The binder covers a mostly helical surface of an FCD domain-containing protein from Micromonosporaceae. Leucines and aromatic rings form a nonpolar patch there, bordered by acidic side chains and a short loop containing a proline and a threonine.

Target sequence: MAGPSAKYVERAGQLTRAIDIGARVLADRPQDRNIVDFGEELKELMKRPPQTVAGLRYLESAFLTYWNEATGRHVDQFWELVAAESLPFTRRNVLADVLARGRINNAAEHEAVVDSLVGAEQEGTIAAEQAVRLSDMVGRYERRGSRG

The starting design is a 64-residue minibinder: SKEEALDIIFSNFKKMLKKGEDKEPVKEIFEKVVKEFSKNPSEDEENLIAAFQLKFKYLIQKYQ

Predicted starting complex, target first:
């Protein structure tokens, strides 16, 4: 019986290292124990069939959801350590992604844009013109949902 | 896609729980969703469903 592919083993190892970084960053935060436990359960899922690279991406996405949505110094530390270990995970910039595409595609993006738009404009990480475009996209997304 | 559909559903669970809605109706919807998406999944989709179930487990614990 053939084992998992070499590509799977490599990517699973990289995700495992990112999960371990998350656990270290959260070690002094007992309120975040559930995030640590979630990562440990993902490791168990990676050990059992089916072990496909495409399937692994769903586990990777699930893990990174917290680290892309949460804020604080501990989140900045997580991404700094991931980059320092040359792991292939990058911090998502939802505002940049939506601006480049010109459209909000789903509820998660809508929530992220609404939550971050005012702060991003105040901090200068987006221009006033970009903030207007994002506000228009938010309004269009909400009208599509309310008409349905 | 199935992934996009599950993301929308999960976001709705978060909204329902933040409003203080009873967990039992949310759990009932969750069970129906898992049953529907588990009808003959592909290999890759087995992990999608497992990740969804795991995310729900930890979501519901947050609102204990």
């Amino acid at each position: 019986m053939a084992g998992p592919s070499a590509k799977y083993v490599e990517r699973a190892g990289q995700l495992t290292r990112a999960i371990d970084i998350g656990a270290r960053v959260l070690a002094d935060r007992p309120q975040d124990r559930n995030i640590v436990d979630f990562g440990e359960e993902l490791k168990e899922l990676m050990k059992r069939p089916p072990q496909t690279v495409a399937g692994l991406r769903y586990l990777e996405s699930a893990f990174l959801t917290y680290w892309n949505e949460a804020t604080g110094r501990h989140v900045d530390q997580f991404w700094e350590l991931v980059a320092a270990e040359s792991l292939p995970f990058t911090r998502r910039n939802v505002l940049a992604d939506v601006l480049a595409r010109g459209r909000i595609n789903n509820a998660a993006e809508h929530e992220a844009v609404v939550d971050s738009l005012v702060g991003a404009e105040q901090e200068g990480t987006i221009a006033a013109e970009q903030a207007v475009r994002l506000s228009d996209m938010v309004g269009r997304y909400e009208r599509r949902g309310s008409r349905g | 896609s199935k992934e996009e559909a599950l993301d929308i559903i999960f976001s709705n669970f978060k909204k329902m729980l933040k409003k203080g809605e009873d967990k039992e109706p949310v759990k009932e919807i969750f069970e129906k969703v898992v049953k529907e998406f588990s009808k003959n999944p592909s290999e890759d989709e087995e992990n999608l469903i497992a990740a969804f179930q795991l995310k729900f487990k930890y979501l519901i614990q947050k609102y204990q």

Its third helix makes most of the contacts, running from target P50 and T52 across to F38 and E41, while its first helix reaches target Y58 and E111. Nothing here is measured; the structures and binding effects are all computational predictions.

Round 1 introduces K18N, K55W and K57N, which are predicted to make the binder far worse at holding the target. Binder K18 has no steady contact, but K55 lies against target F38 and A62, and K57 forms a salt bridge with target E41. The mutant cannot be placed reliably, so crowding by tryptophan and loss of the charge pair are only plausible causes. The starting design remains the running best.

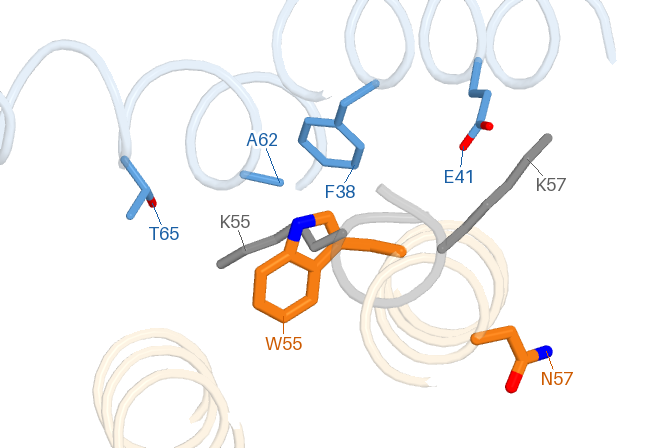
K55W and K57N near target F38, E41 and A62, with old side chains gray, new ones orange and target residues blue. These views use one predicted model apiece and draw its polar contacts as dashes; the text follows the consensus of the predictions, so the two can differ.

In round 2, K18Q and L48V severely impair modelled binding and are dropped. Binder L48 normally leans on target Y58, and valine, shorter and less suited to a helix, may serve poorly there. With no dependable pose, neither mutation can be singled out.

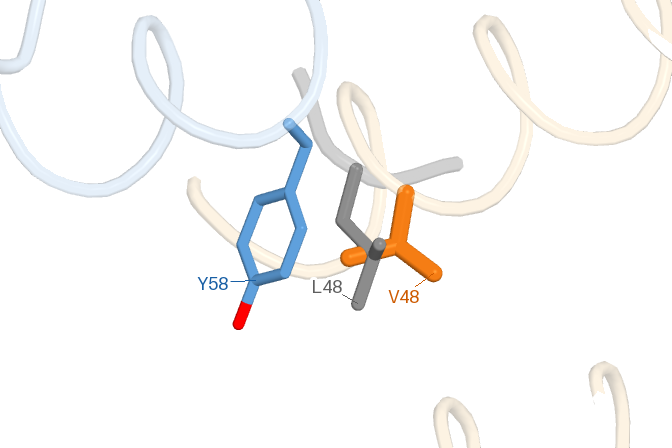
L48V beside target Y58.

After K19S and Y58F in round 3, predicted binding improves. Binder position 19 has no steady contact either way. The binder's new F58 keeps a ring against target D37, F38 and E41, giving up the tyrosine's hydrogen bond to E41, which suggests the hydroxyl is dispensable. The contacts do not clearly explain the gain, but both mutations carry forward.

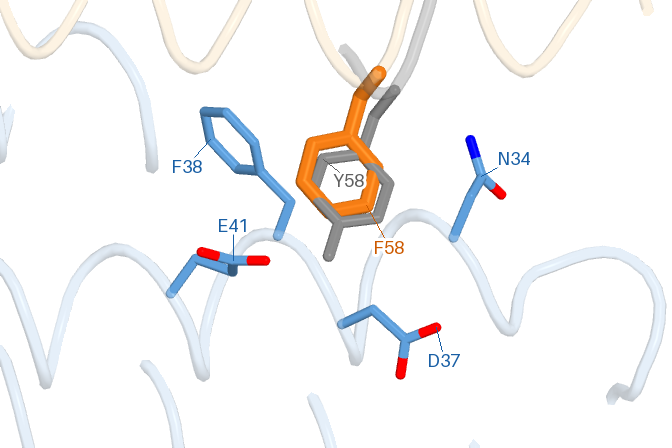
Binder Y58F among target N34, D37, F38 and E41.

Round 4 tries K14P and N47Q, which by prediction loosen the binder's hold. The glutamine adds hydrogen bonds to target T52, but the proline loses the lysine's contact with target E111. Proline also disrupts helices, which may outweigh anything gained at the loop. Neither is kept.

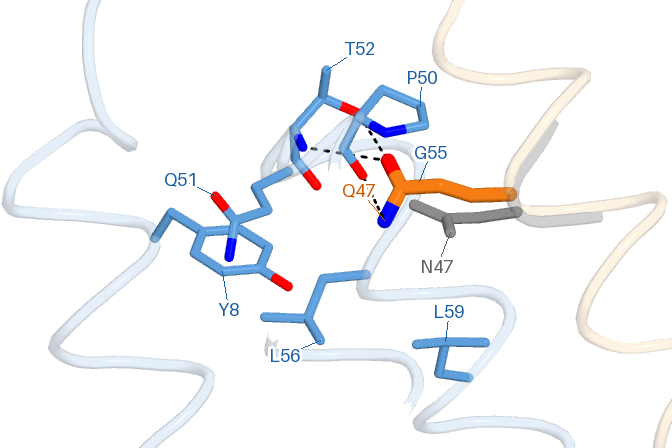
N47Q near target P50, T52, G55 and L59.

Introduced in round 5, I8E and E43R impair computed binding and are set aside. Binder E8 gains a hydrogen bond to the backbone of target A107, and R43 rests on target P50 as the glutamate does. However, binder K14 loses touch with target E111. An extra negative charge near that acidic patch may be unwelcome.

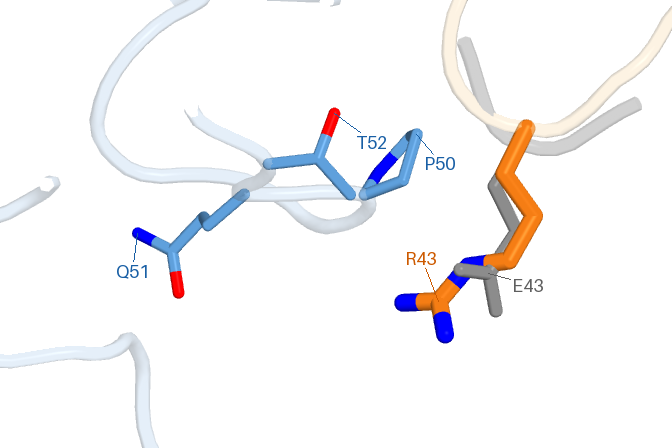
E43R beside target P50, Q51 and T52.

With K14R and D44S in round 6, expected binding falls sharply, so the running best stands. Binder R14 makes a salt bridge with target E111, but S44 retains only target A54, losing the aspartate's hydrogen bond to T52 and its contact with G55. That lost attachment to the loop seems the likelier cause.

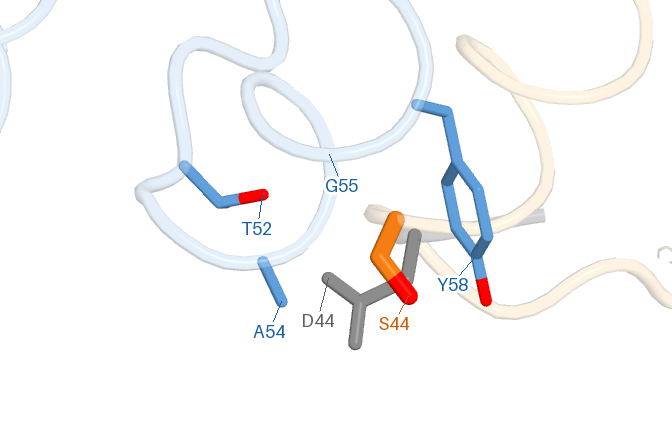
D44S near target T52, A54 and G55.

Round 7 pairs E43K with L54R, and the prediction is a far weaker hold. Binder E43 sits by target P50, while L54 nestles among target F38, E41 and L42. No convincing pose emerges, but a charged arginine would probably be costly in the leucine's largely nonpolar seat. Both are discarded.

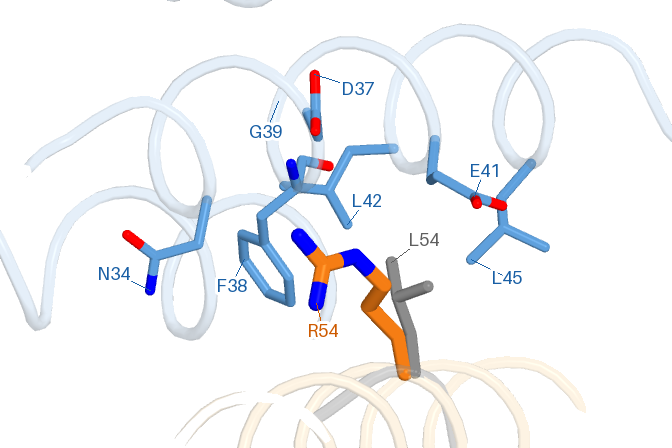
L54R laid onto the earlier design's pose, near target F38, E41 and L42.

In round 8, K18Y and D44T badly impair predicted binding and are rejected. In the running best, K18 pairs with target D115 and D44 hydrogen-bonds to target T52. The mutant's placement is uncertain, but tyrosine cannot keep the salt bridge, and threonine, like serine, may be a poor substitute for the carboxylate.

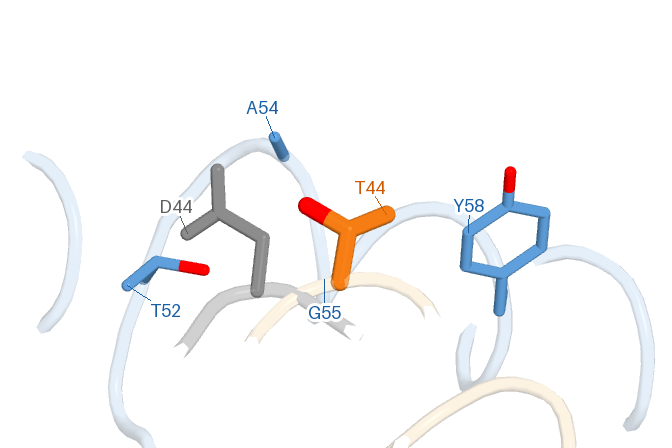
D44T near target T52, A54 and G55.

Following N47A and L54F in round 9, modelled binding is greatly reduced. Alanine cannot make the asparagine's hydrogen bond to the backbone of target P50, and the phenylalanine meets target F38 and A62, leaving E41 and L42. The whole binder shifts, lifting its A50 off target L45. A lost anchor, an oversized ring or both could be responsible, and neither mutation stays.

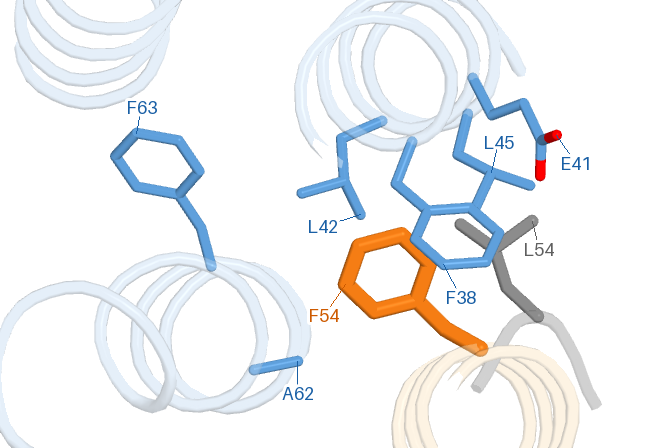
L54F among target F38, E41, L42 and A62.

Round 10 brings K18R and A51V, which are predicted to make the binder better at holding the target. Arginine preserves the salt bridge with target D115. Where alanine only grazes target Y58 and L59, valine presses against both, and binder N47 regains contact with target L59. Fuller nonpolar packing is a reasonable explanation, though the arginine may contribute. This becomes the running best.

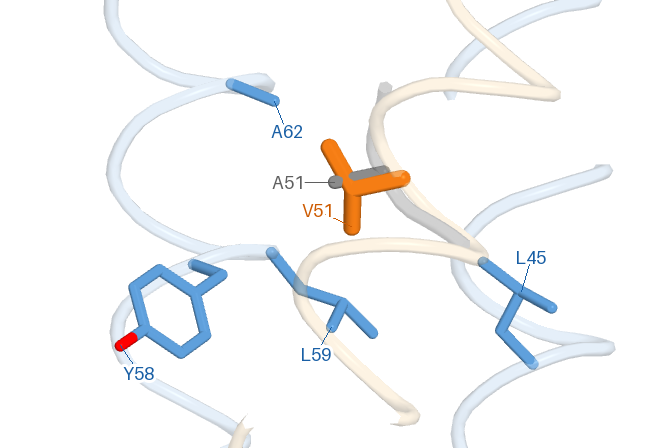
A51V facing target Y58, L59 and A62.

When N47G and V51A are introduced in round 11, computed binding suffers heavily. Glycine loses the hydrogen bond to the backbone of target P50 and scarcely reaches G55 or L59, while alanine keeps target Y58 but lets go of L59. The centre of the interface is probably underfilled, and glycine may also loosen the helix. The running best keeps N47 and V51.

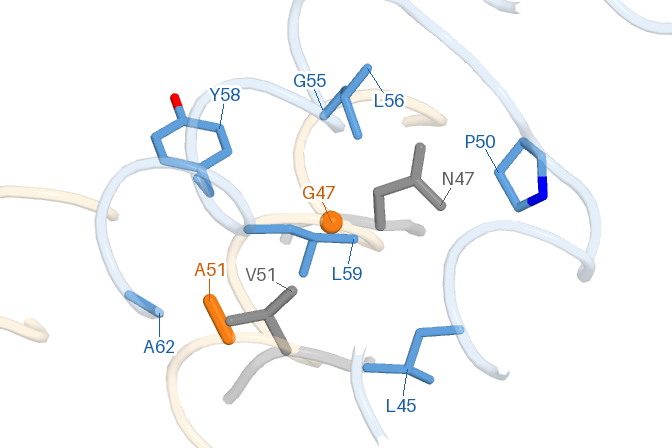
N47G and V51A near target P50, G55, Y58 and L59.

Predicted binding after L54F and K57D in round 12 is much reduced, and the pair is dropped. There is no trustworthy pose to inspect. Still, aspartate would put a negative charge where lysine pairs with target E41, and phenylalanine again may fit poorly between target F38 and L42.

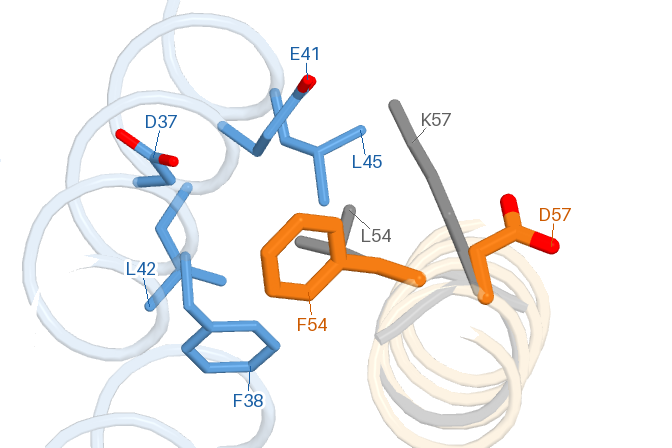
L54F and K57D laid onto the earlier design's pose, near target F38, E41 and L42.

Round 13 combines E3D and L48G, which are expected to weaken the binder's hold. The shorter acid still touches target Y58 but loses the salt bridge to target R57, and glycine leaves little of the leucine's contact with that same tyrosine. Both seem to lack the necessary reach, and neither is retained.

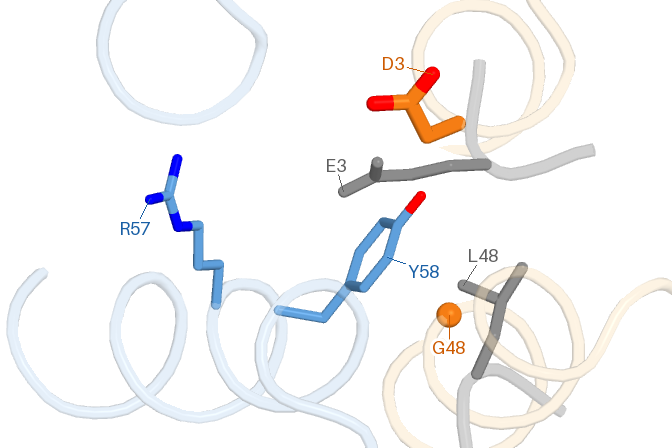
E3D and L48G beside target R57 and Y58.

In round 14, I8R, S11F and E46V improve modelled binding. Binder R8 hydrogen-bonds to target Y141, where isoleucine has no steady partner. F11 trades the serine's hydrogen bond to target E111 for packing across H110, E111 and V114, and V46 keeps the contact with target P50. Binder E4 also settles against target N106 and A107. The first helix's broader footprint probably accounts for the gain, and all three mutations join the running best.

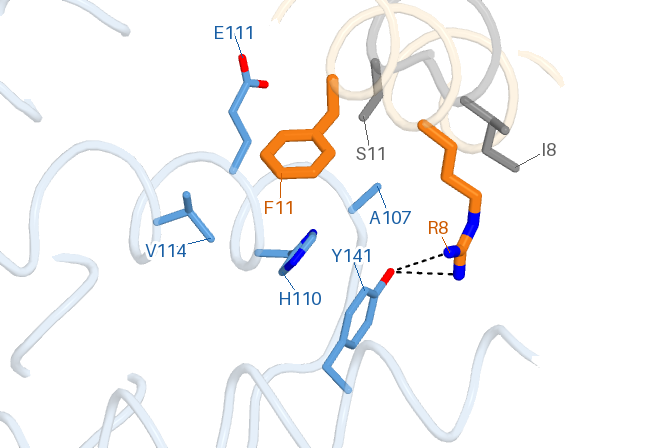
S11F and I8R near target H110, E111, V114 and Y141.

After E43D and K62Q in round 15, predicted binding is about the same. Either acid at binder position 43 rests on target P50, and position 62 has no steady contact before or after. The running best is unchanged.

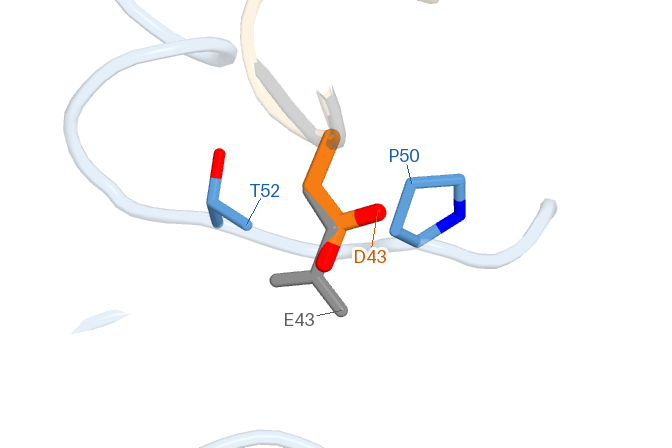
E43D beside target P50 and T52.

Round 16 tries E43D with K55R, leaving the binder, by prediction, no better or worse at holding the target. The aspartate again meets target P50. The arginine stays on target F38 and adds a salt bridge to E111, apparently for little net benefit, so neither is adopted.

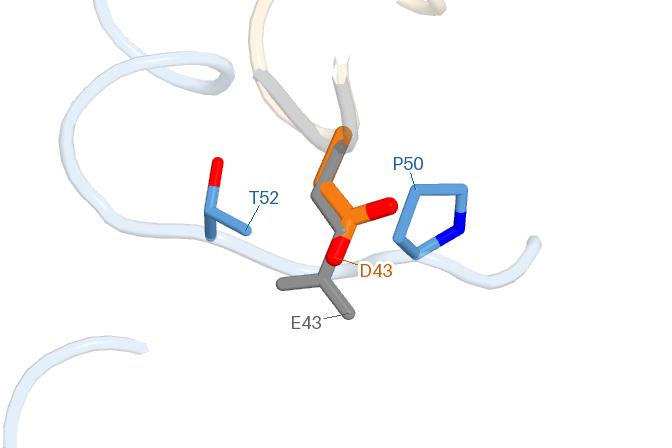
E43D with target P50 and T52.

The best design overall comes from round 14 and carries I8R, S11F, K18R, K19S, E46V, A51V and Y58F. Its interface is modelled with confidence, and it is predicted to bind far better than the start.

Final sequence: SKEEALDRIFFNFKKMLRSGEDKEPVKEIFEKVVKEFSKNPSEDEVNLIAVFQLKFKFLIQKYQ

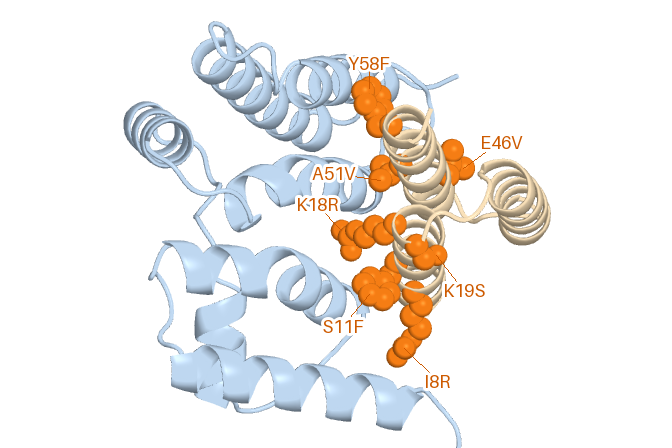
The final complex, with the target pale blue, the binder pale orange and side chains that differ from the start as orange spheres.

For this target, the predictions favor a closely fitted nonpolar face on the binder's third helix: L48 and V51 against the patch formed by target Y58 and L59, L54 between target F38 and L42, and F58 beside target F38. Polar anchors complete that face, with binder D44 bonding to target T52, N47 to the nearby target backbone, and K57 to target E41. On the first helix, they favor a glutamate at 3 that reaches target R57, an arginine at 8 with an aromatic ring at 11, and positive side chains at 14 and 18 facing target E111 and D115.

Conservative swaps at binder positions 43 and 55 appear tolerated. The predictions disfavor designs with a bulky or charged residue at 54, shortened side chains at 47, 48 or 51, serine or threonine at 44, no positive charge at 57, or proline in the first helix. Because the mutations always come in groups, each of these preferences is an inference from combinations.